The target is a cupin, a protein with a small β-barrel fold, from the bacterial phylum Aquificota. The site engaged by the antibody Fv spans several β-strands and neighbouring loops.

The target sequence, which may be a single domain, is: MAQVVSTQEREFSPLSPTKKVLLNQEGLRSILFCLKEGQRIPLHTSPYRVITLVLSGRGMFFLGSEENSVELKEGDYVFYERQEPHGFYALEDMVVLAFVF

The starting Fv is: VH: QVQLVQSGAEVKKPGASVKVSCKASGYKFLFNSLHWVRQAPGQGLEWVGWINARSGKTFYAQKFRGRVTMTRDTSISTAYMELSRLRSDDTAVYYCARLDYPYDDDGNSRSPWGRGTLVTVSS VL: QAVLTQPPSVSGAPGQRVTISCTGSSSNKDIFDSIHWYQQLPGTAPKLLIYEGDKRPSGVPDRFSGSKSGTSASLAITGLQAEDEADYYCQSIDKKLDALVFGGGTQLTVL

A model of the two together, with the target as the first chain:
């Protein structure tokens, strides 16, 4: 059955990113991240594929390493393969929607 | 290899100032913030504040506002903490630290701390 | 500012299980963002032991575990070893004051 999910409840923390699981089904999660300028999700790996979509703001998205990063802004997304190192850094207050599948 | 190398021990008199340095290597300095945490002899950990290496924005614990200044020099990947109007109860080891926490998996993720800088304030 | 209260000391014999509590001074979850644990061996800088209440960084033995319920958190150490003798700190964020907060620390003695 379809589920309606909102990304409108956006809570920031002053010293660390916030993370909110919006959808959690077998084989699919969606996660909302809110980052104040200068916060980051450190470089890490996952056994799942990941799409990260910028809903607002802009940031540096790590593509396998911090040295290989690109700036994404509202409306941009990136796909990561399984075990591909990824993470991101907020260049300004930023909201990111991640799908993990 | 991620490292935070701090300046050496300092002995100061009450009323003086001290400036402690923290040189970073092995990671993108501009994509990170550094925290300063102190520990008086025989006491627990006390957060002093942090600095955003890219923007230079700072945020200080209330107790230290007006006496602490945090800066950085991005050209040498170095952060600084200066504490003024020193008192005997400012005697402590001062640490710089990255307090980045892993997300879901940290096979290679670290939260490095410097070795600390002992600042002794005595008459 | 929020206060994280830990017992000043705990002790256990080798092989035993010990727990260390960390209790917030307020029941308002908006004051506590995440609970983390640090181990400080004598004469060394603190080292991250548990993050986000129950997650272990790579290299930390699985005999260390964490849990969180409401404004309280707990660190458990099973199979206690002599090298576990250290100070342990919990840490969180006071969201209202924009301040990082450490607990007072717990000295673990292995008998």
């Amino acid at each position: 059955m379809a589920q309606v999910v909102s990304t409108q409840e956006r809570e920031f923390s002053p010293l660390s990113p916030t993370k909110k699981v919006l959808l959690n089904q077998e084989g699919l999660r969606s996660i909302l991240f809110c980052l104040k300028e200068g916060q980051r999700i450190p470089l890490h790996t996952s056994p799942y594929r990941v799409i990260t979509l910028v809903l607002s703001g802009r940031g540096m998205f790590f593509l396998g390493s911090e040295e290989n990063s690109v700036e994404l802004k509202e409306g941009d997304y990136v796909f990561y393969e399984r075990q591909e190192p990824h993470g991101f850094y907020a260049l300004e207050d930023m909201v990111v929607l991640a799908f993990v599948f | 290899q991620v490292q935070l190398v701090q300046s050496g021990a300092e002995v100061k008199k009450p009323g003086a100032s001290v400036k402690v340095s923290c040189k970073a290597s092995g990671y993108k300095f501009l994509f990170n913030s550094l925290h300063w945490v102190r520990q008086a002899p025989g006491q627990g950990l006390e957060w002093v504040g942090w600095i955003n290496a890219r923007s230079g924005k700072t945020f200080y614990a209330q107790k230290f506002r007006g006496r602490v200044t945090m800066t950085r020099d991005t050209s040498i990947s170095t952060a600084y903490m200066e504490l003024s109007r020193l008192r005997s109860d400012d005697t402590a080891v001062y640490y710089c630290a990255r307090l980045d926490y892993p997300y879901d998996d940290d096979g290679n993720s670290r939260s490095p701390w410097g070795r600390g800088t002992l600042v002794t304030v005595s008459s | 500012q929020a206060v994280l209260t830990q017992p000043p000391s705990v002790s256990g014999a080798p092989g035993q299980r010990v727990t260390i509590s960390c209790t917030g001074s307020s029941s308002n979850k908006d004051i506590f963002d995440s609970i983390h644990w640090y181990q400080q061996l004598p004469g060394t800088a603190p080292k991250l032991l548990i993050y986000e209440g129950d997650k272990r960084p790579s290299g930390v033995p699985d005999r260390f575990s964490g849990s969180k319920s409401g404004t309280s958190a707990s660190l458990a150490i099973t199979g206690l070893q002599a090298e576990d003798e250290a100070d342990y700190y919990c840490q969180s964020i006071d969201k209202k004051l924009d301040a990082l907060v450490f607990g007072g620390g717990t000295q673990l003695t292995v008998l």

All structures and effects on binding are computed, not measured, and may be mistaken. Binder residues are marked HC (heavy chain) or LC (light chain) and numbered sequentially along each chain. At the start, CDR-H1 and CDR-H2 lie around target Tyr89, CDR-H3 reaches target Phe33 and Ile41, and CDR-L3 meets target Pro14 and Leu15. The starting design is the initial running best.

The first candidate, HC Tyr101→Trp + Tyr103→Leu, underperforms the start in silico. In CDR-H3, HC Tyr103 originally rests against target Lys19, Phe33, Ile41 and His44, while HC Tyr101 only grazes target Pro42. The candidate cannot be placed reliably, so its contacts are unknown. Leucine may cover this patch less well than a ring, or tryptophan may be too bulky.

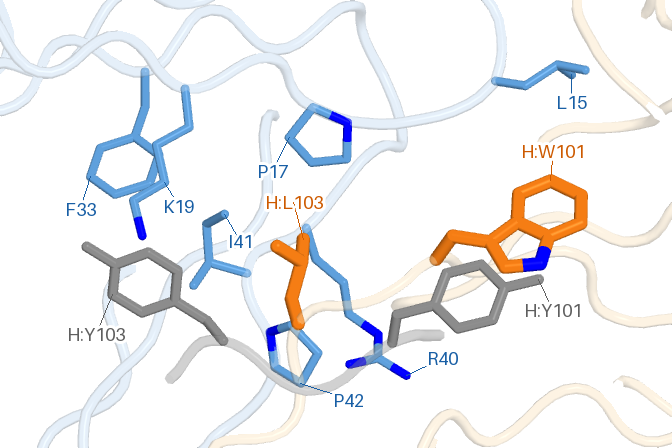
HC Tyr101→Trp + Tyr103→Leu near target Phe33, Ile41 and Pro42, with old side chains gray, new ones orange and target residues blue. Each close-up shows one of several predicted models, with close polar atoms joined by dashes; the text counts only contacts that most of the models share.

HC Phe31→Asn is a far poorer predicted binder. The CDR-H1 phenylalanine sits among target Met60, Phe62, Glu66 and Tyr89, and no dependable pose emerges without it. Because the mutation stands alone, it suggests that a small polar amide cannot replace the ring on this largely hydrophobic surface.

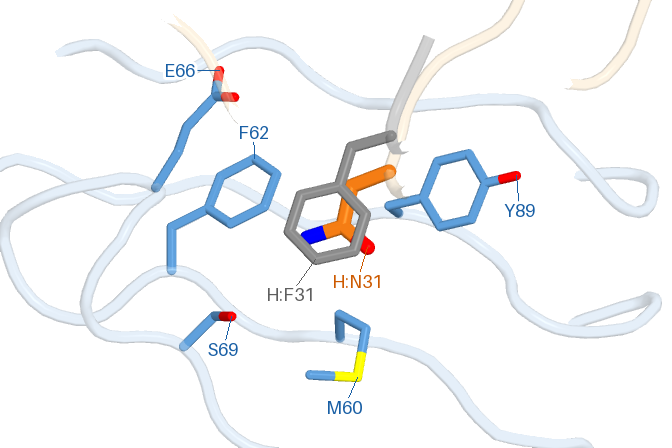
HC Phe31→Asn beside target Met60, Phe62, Glu66 and Tyr89.

HC Leu30→Ile + Phe31→Ile + Asn32→Lys is predicted to destabilize the complex greatly. It removes the same ring, along with the HC Asn32 side chain that hydrogen-bonds to target Arg40. The new geometry is uncertain, but isoleucine may fit the aromatic patch poorly, and lysine may repel the arginine.

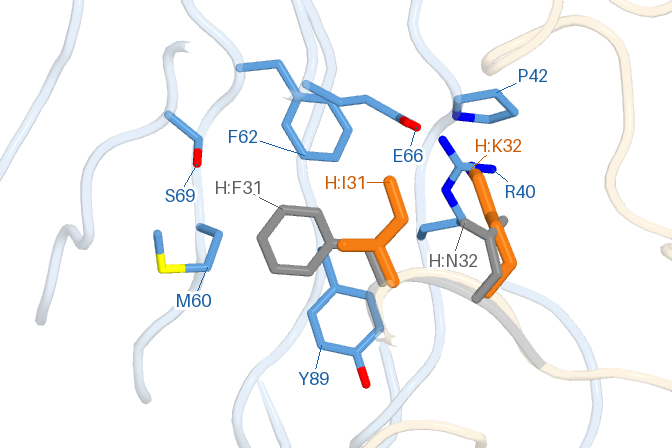
HC Phe31→Ile + Asn32→Lys, overlaid on the earlier pose, near target Arg40, Phe62 and Tyr89.

With HC Arg54→Met, the Fv underperforms in silico. This CDR-H2 arginine lies along target Tyr89 and Leu91, whereas the methionine has no trustworthy placement. Methionine is also long and flexible, so the loss hints that the charged, hydrogen-bonding tip of arginine contributes, perhaps through nearby target Glu37.

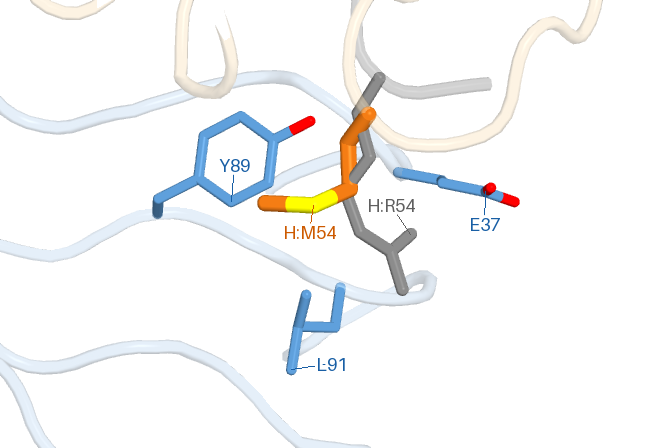
HC Arg54→Met with target Glu37, Tyr89 and Leu91.

HC Asp100→Gly + Asp105→Ala yields a poorer predicted binder. HC Asp100 forms a salt bridge with target Arg40, while HC Asp105 merely brushes target Thr45. Losing the bridge is a plausible cause, and glycine may also loosen CDR-H3, but the pose is unresolved and the mutations are not separated.

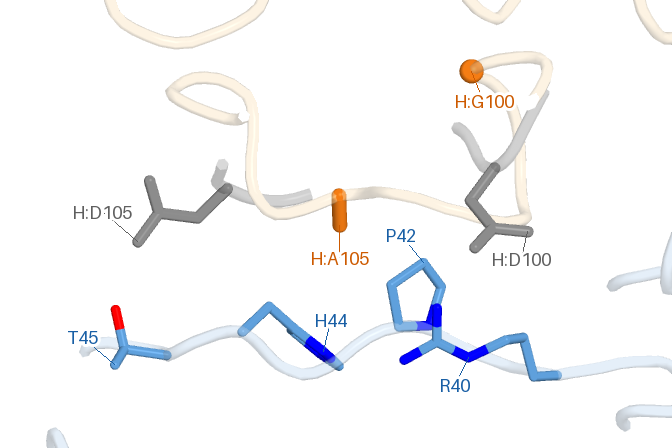
HC Asp100→Gly + Asp105→Ala, overlaid on the earlier pose, near target Arg40 and Thr45.

HC Tyr27→Lys + Lys28→Arg + Arg54→Ile underperforms by a wide margin in silico. Beforehand, HC Tyr27 skims target Glu66, HC Lys28 lies against target Glu66 and Glu67, and HC Arg54 contacts target Tyr89 and Leu91. No reliable structure results. Extra positive charge might suit the acidic loop, but any benefit may be outweighed by the loss of HC Arg54.

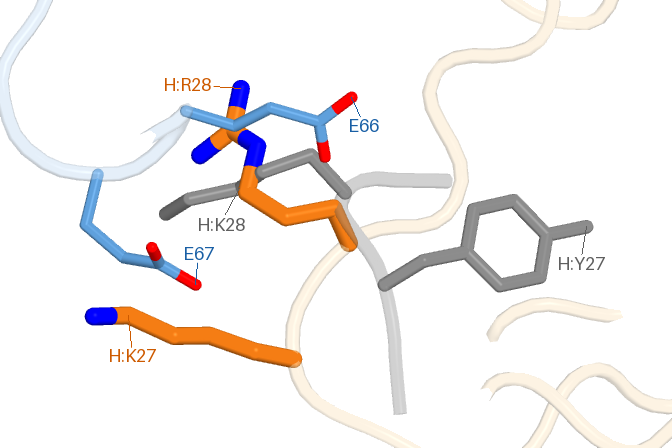
HC Tyr27→Lys + Lys28→Arg, overlaid on the earlier pose, beside target Glu66 and Glu67.

The candidate HC Phe31→Tyr + Arg54→His + Ser55→Tyr is a much poorer predicted binder. It alters both side chains that lean on target Tyr89 and enlarges a serine that scarcely reaches target Glu37. Its binding mode is unclear. A hydroxyl in the hydrophobic patch, a shortened HC residue 54 or crowding could each contribute.

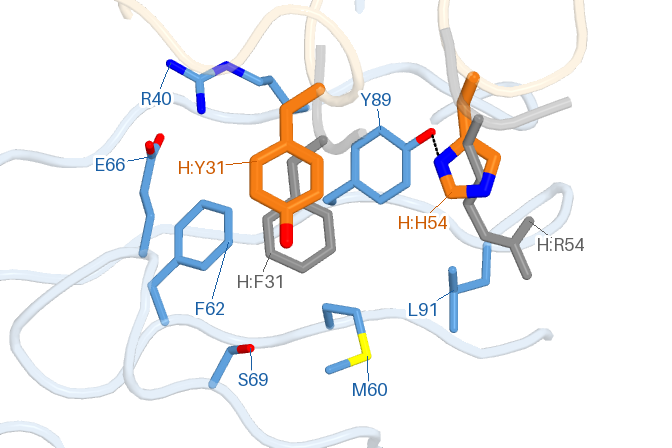
HC Phe31→Tyr + Arg54→His near target Met60, Phe62, Tyr89 and Leu91.

LC Lys29→Ile + Lys95→Leu is predicted to destabilize the complex. LC residue 29, in CDR-L1, has no lasting target contact in either form. LC residue 95, in CDR-L3, keeps a faint contact with target Ser13 but loses one with Pro14. LC Asp33 also loses its hydrogen bonds to target Ser13 and Ser16, suggesting an indirect effect through loop positioning.

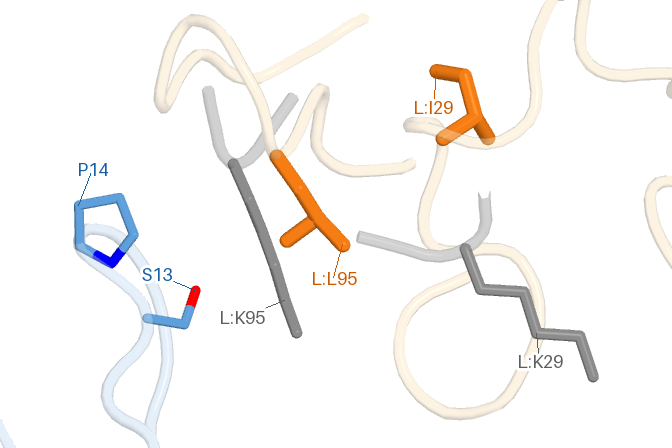
LC Lys29→Ile + Lys95→Leu with target Ser13 and Pro14.

HC Tyr103→Phe + HC Asp105→Tyr + LC Asp98→Val far outperforms the start in silico and becomes the running best. HC Phe103 keeps target Phe33, Ile41 and His44 but releases Lys19. HC Tyr105 now rests on target Pro47, and LC Val98 reaches target Leu15 as well as Pro14. Elsewhere, the HC Phe31 backbone gains a hydrogen bond to target Arg40, while HC Lys57 loses its salt bridge to target Glu37 and LC Asp33 its bond to target Ser16. Better matching of nonpolar surfaces probably outweighs those losses, though no single mutation can be credited.

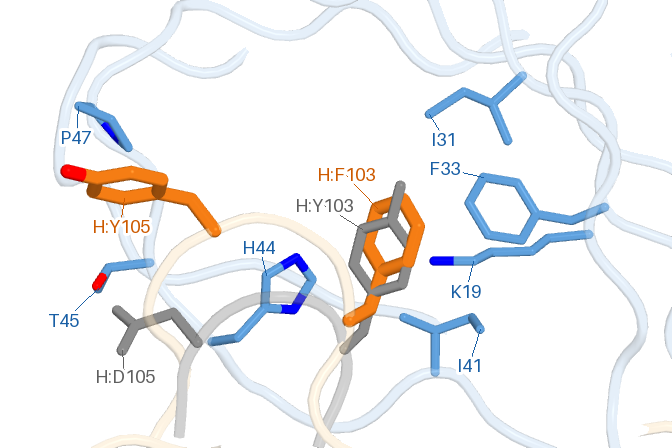
HC Tyr103→Phe + Asp105→Tyr among target Phe33, Ile41, His44 and Pro47.

On this new background, HC Tyr101→Val + Asp106→Thr leaves predicted binding about unchanged and is not kept. HC residue 101 still grazes target Pro42, though no longer Ser16, and HC residue 106 stays in marginal contact with target Thr45. Neither original side chain seems to contribute much directly.

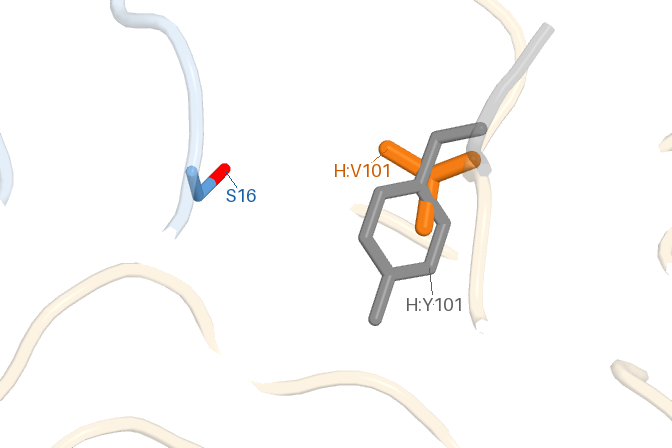
HC Tyr101→Val near target Ser16.

HC Asp104→Gln + HC Gly107→Val + LC Val98→Asp is predicted to destabilize the complex severely. Neither HC position contacts the target steadily before or after, and the restored LC aspartate touches target Pro14 but not Leu15. HC Phe59 also leaves target Leu15, and hydrogen bonds from HC Ser33 to target Gly38 and from LC Asp33 to target Ser13 disappear. Charge beside a nonpolar loop, or strain from replacing a CDR-H3 glycine, could explain this wider disturbance.

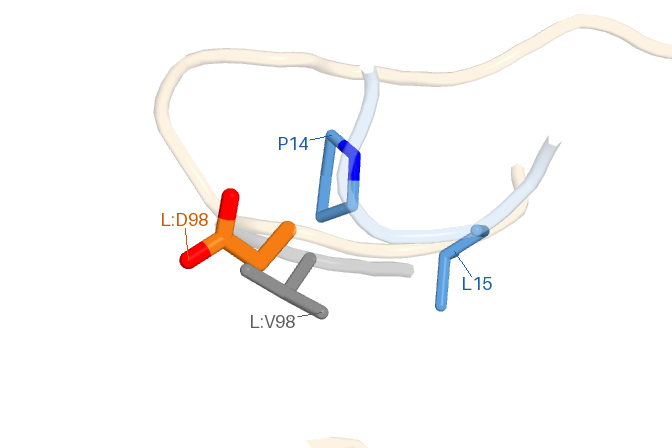
LC Val98→Asp beside target Pro14 and Leu15.

HC Tyr27→Gly is a better predicted binder and is carried forward. The tyrosine hardly contacts target Glu66, whereas the glycine backbone hydrogen-bonds to target Glu67. HC Asn108 gains a hydrogen bond to target Thr45, and HC Asn32 eases away from target Arg40. Glycine's flexibility may let CDR-H1 settle against the acidic loop.

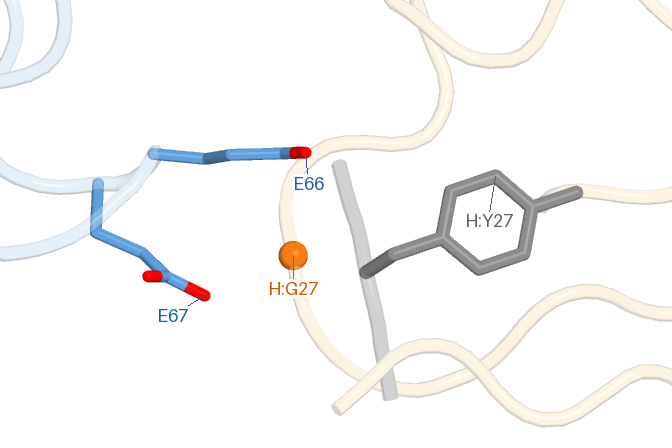
HC Tyr27→Gly beside target Glu66 and Glu67.

HC Lys28→Ser + LC Val98→Ala heavily underperforms the running best in silico. Serine retains the backbone hydrogen bond to target Glu66 and packs against that residue, while alanine keeps target Pro14 but loses Leu15. Further off, the salt bridge from HC Arg54 to target Glu37 is lost, as is the bond from HC Ser33 to target Gly38. The local changes are modest, so a broader shift of the interface may be responsible.

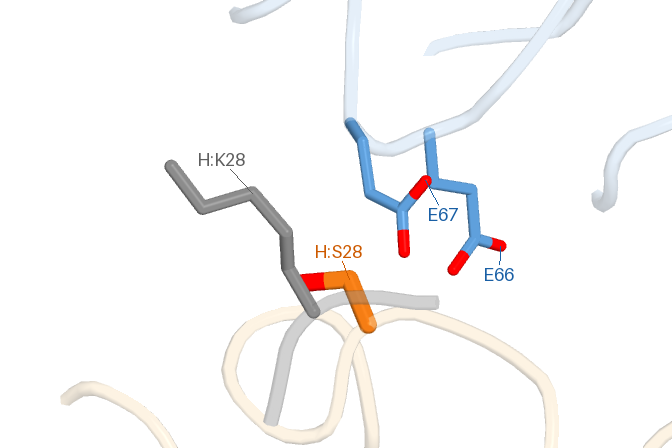
HC Lys28→Ser with target Glu66 and Glu67.

HC Asn108→Asp + LC Val98→Asn roughly matches the running best in silico and is not adopted. HC residue 108 loses its hydrogen bond to target Thr45, and LC residue 98 keeps target Pro14 but not Leu15. Both lost contacts thus appear dispensable, so the earlier large drops probably involve more than LC residue 98 leaving target Leu15.

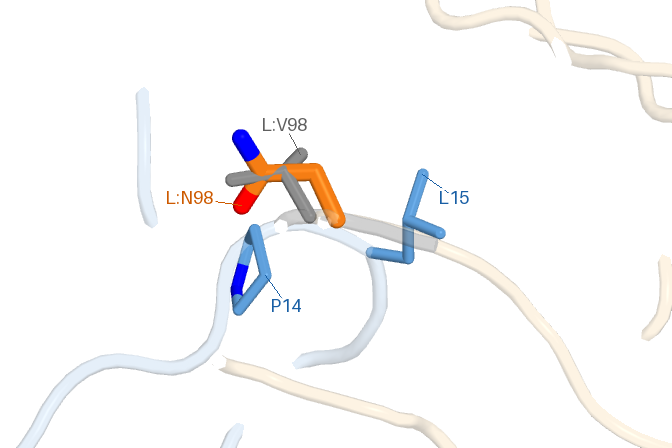
LC Val98→Asn near target Pro14 and Leu15.

HC Asn32→Tyr is predicted neither to stabilize nor to destabilize the complex appreciably, and the running best stands. The asparagine by now only brushes target Arg40, and tyrosine finds no steady partner. New contacts from HC Asn52 to target Gly38 and from HC Tyr101 to target Pro17 and Lys19 may offset the lost bond between HC Asn108 and target Thr45.

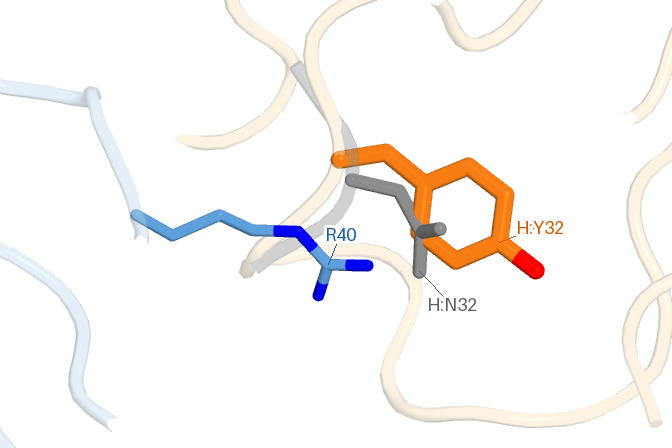
HC Asn32→Tyr beside target Arg40.

HC Leu30→Ile + Tyr101→Leu outperforms the running best in silico and replaces it. Both positions remain peripheral, with HC Ile30 still grazing target Tyr89 and HC Leu101 skimming target Ser16 but no longer Pro42. These contacts do not explain the gain. It may be indirect: HC Tyr105 settles onto target Pro47 and Tyr48, and LC Ile93 trades target Ser16 for Pro14, although HC Asn108 loses its bond to target Thr45.

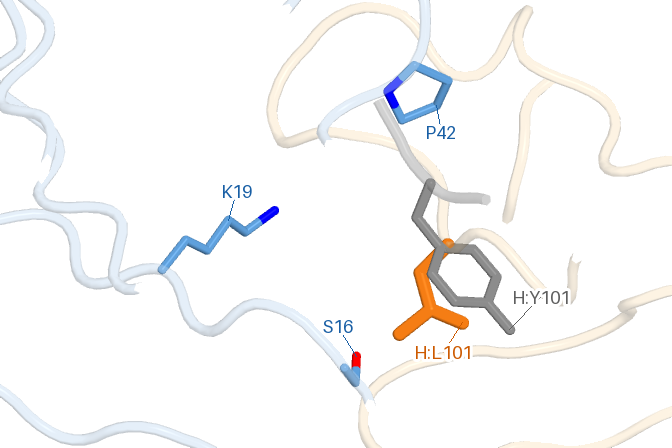
HC Tyr101→Leu near target Ser16, Lys19 and Pro42.

This candidate is the best overall, a far better predicted binder than the start, with a confidently modelled interface. It carries HC Tyr27→Gly + Leu30→Ile + Tyr101→Leu + Tyr103→Phe + Asp105→Tyr, together with LC Asp98→Val.

Its sequence is: VH: QVQLVQSGAEVKKPGASVKVSCKASGGKFIFNSLHWVRQAPGQGLEWVGWINARSGKTFYAQKFRGRVTMTRDTSISTAYMELSRLRSDDTAVYYCARLDLPFDYDGNSRSPWGRGTLVTVSS VL: QAVLTQPPSVSGAPGQRVTISCTGSSSNKDIFDSIHWYQQLPGTAPKLLIYEGDKRPSGVPDRFSGSKSGTSASLAITGLQAEDEADYYCQSIDKKLVALVFGGGTQLTVL

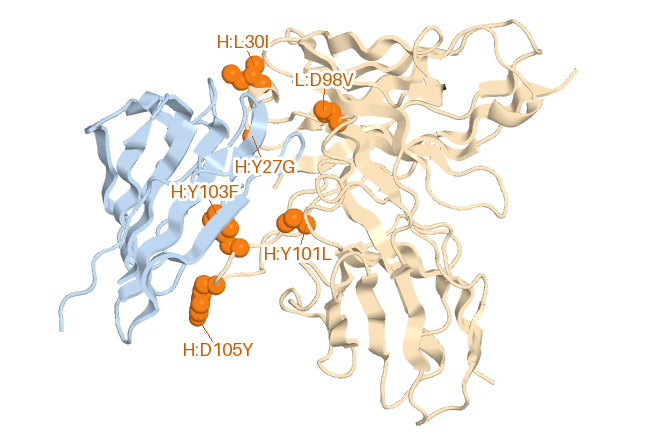
The final complex, with the target pale blue, the binder pale orange and side chains that differ from the start as orange spheres.

For this target, the predictions favor nonpolar contacts on several patches. The clearest preference is for phenylalanine at HC 31, against target Met60, Phe62 and Tyr89. Evidence from combined mutations supports HC Phe103 on target Phe33, Ile41 and His44, HC Tyr105 on target Pro47 and Tyr48, and an uncharged residue such as valine at LC 98. That position borders target Leu15, which is surrounded by residues including HC Trp47, Trp50 and Phe59 and LC Ile93 and Leu100.

Among polar contacts, the predictions favor arginine at HC 54 near target Glu37, probably aspartate at HC 100 opposite target Arg40, and glycine at HC 27 beside the acidic loop. HC 32 tolerates tyrosine, and HC 101 accepts smaller aliphatic side chains. The predictions disfavor replacing HC Phe31 or Arg54 and, less certainly, combinations that break the hydrogen bonds from HC Ser33 to target Gly38 or from LC Asp33 to target Ser13.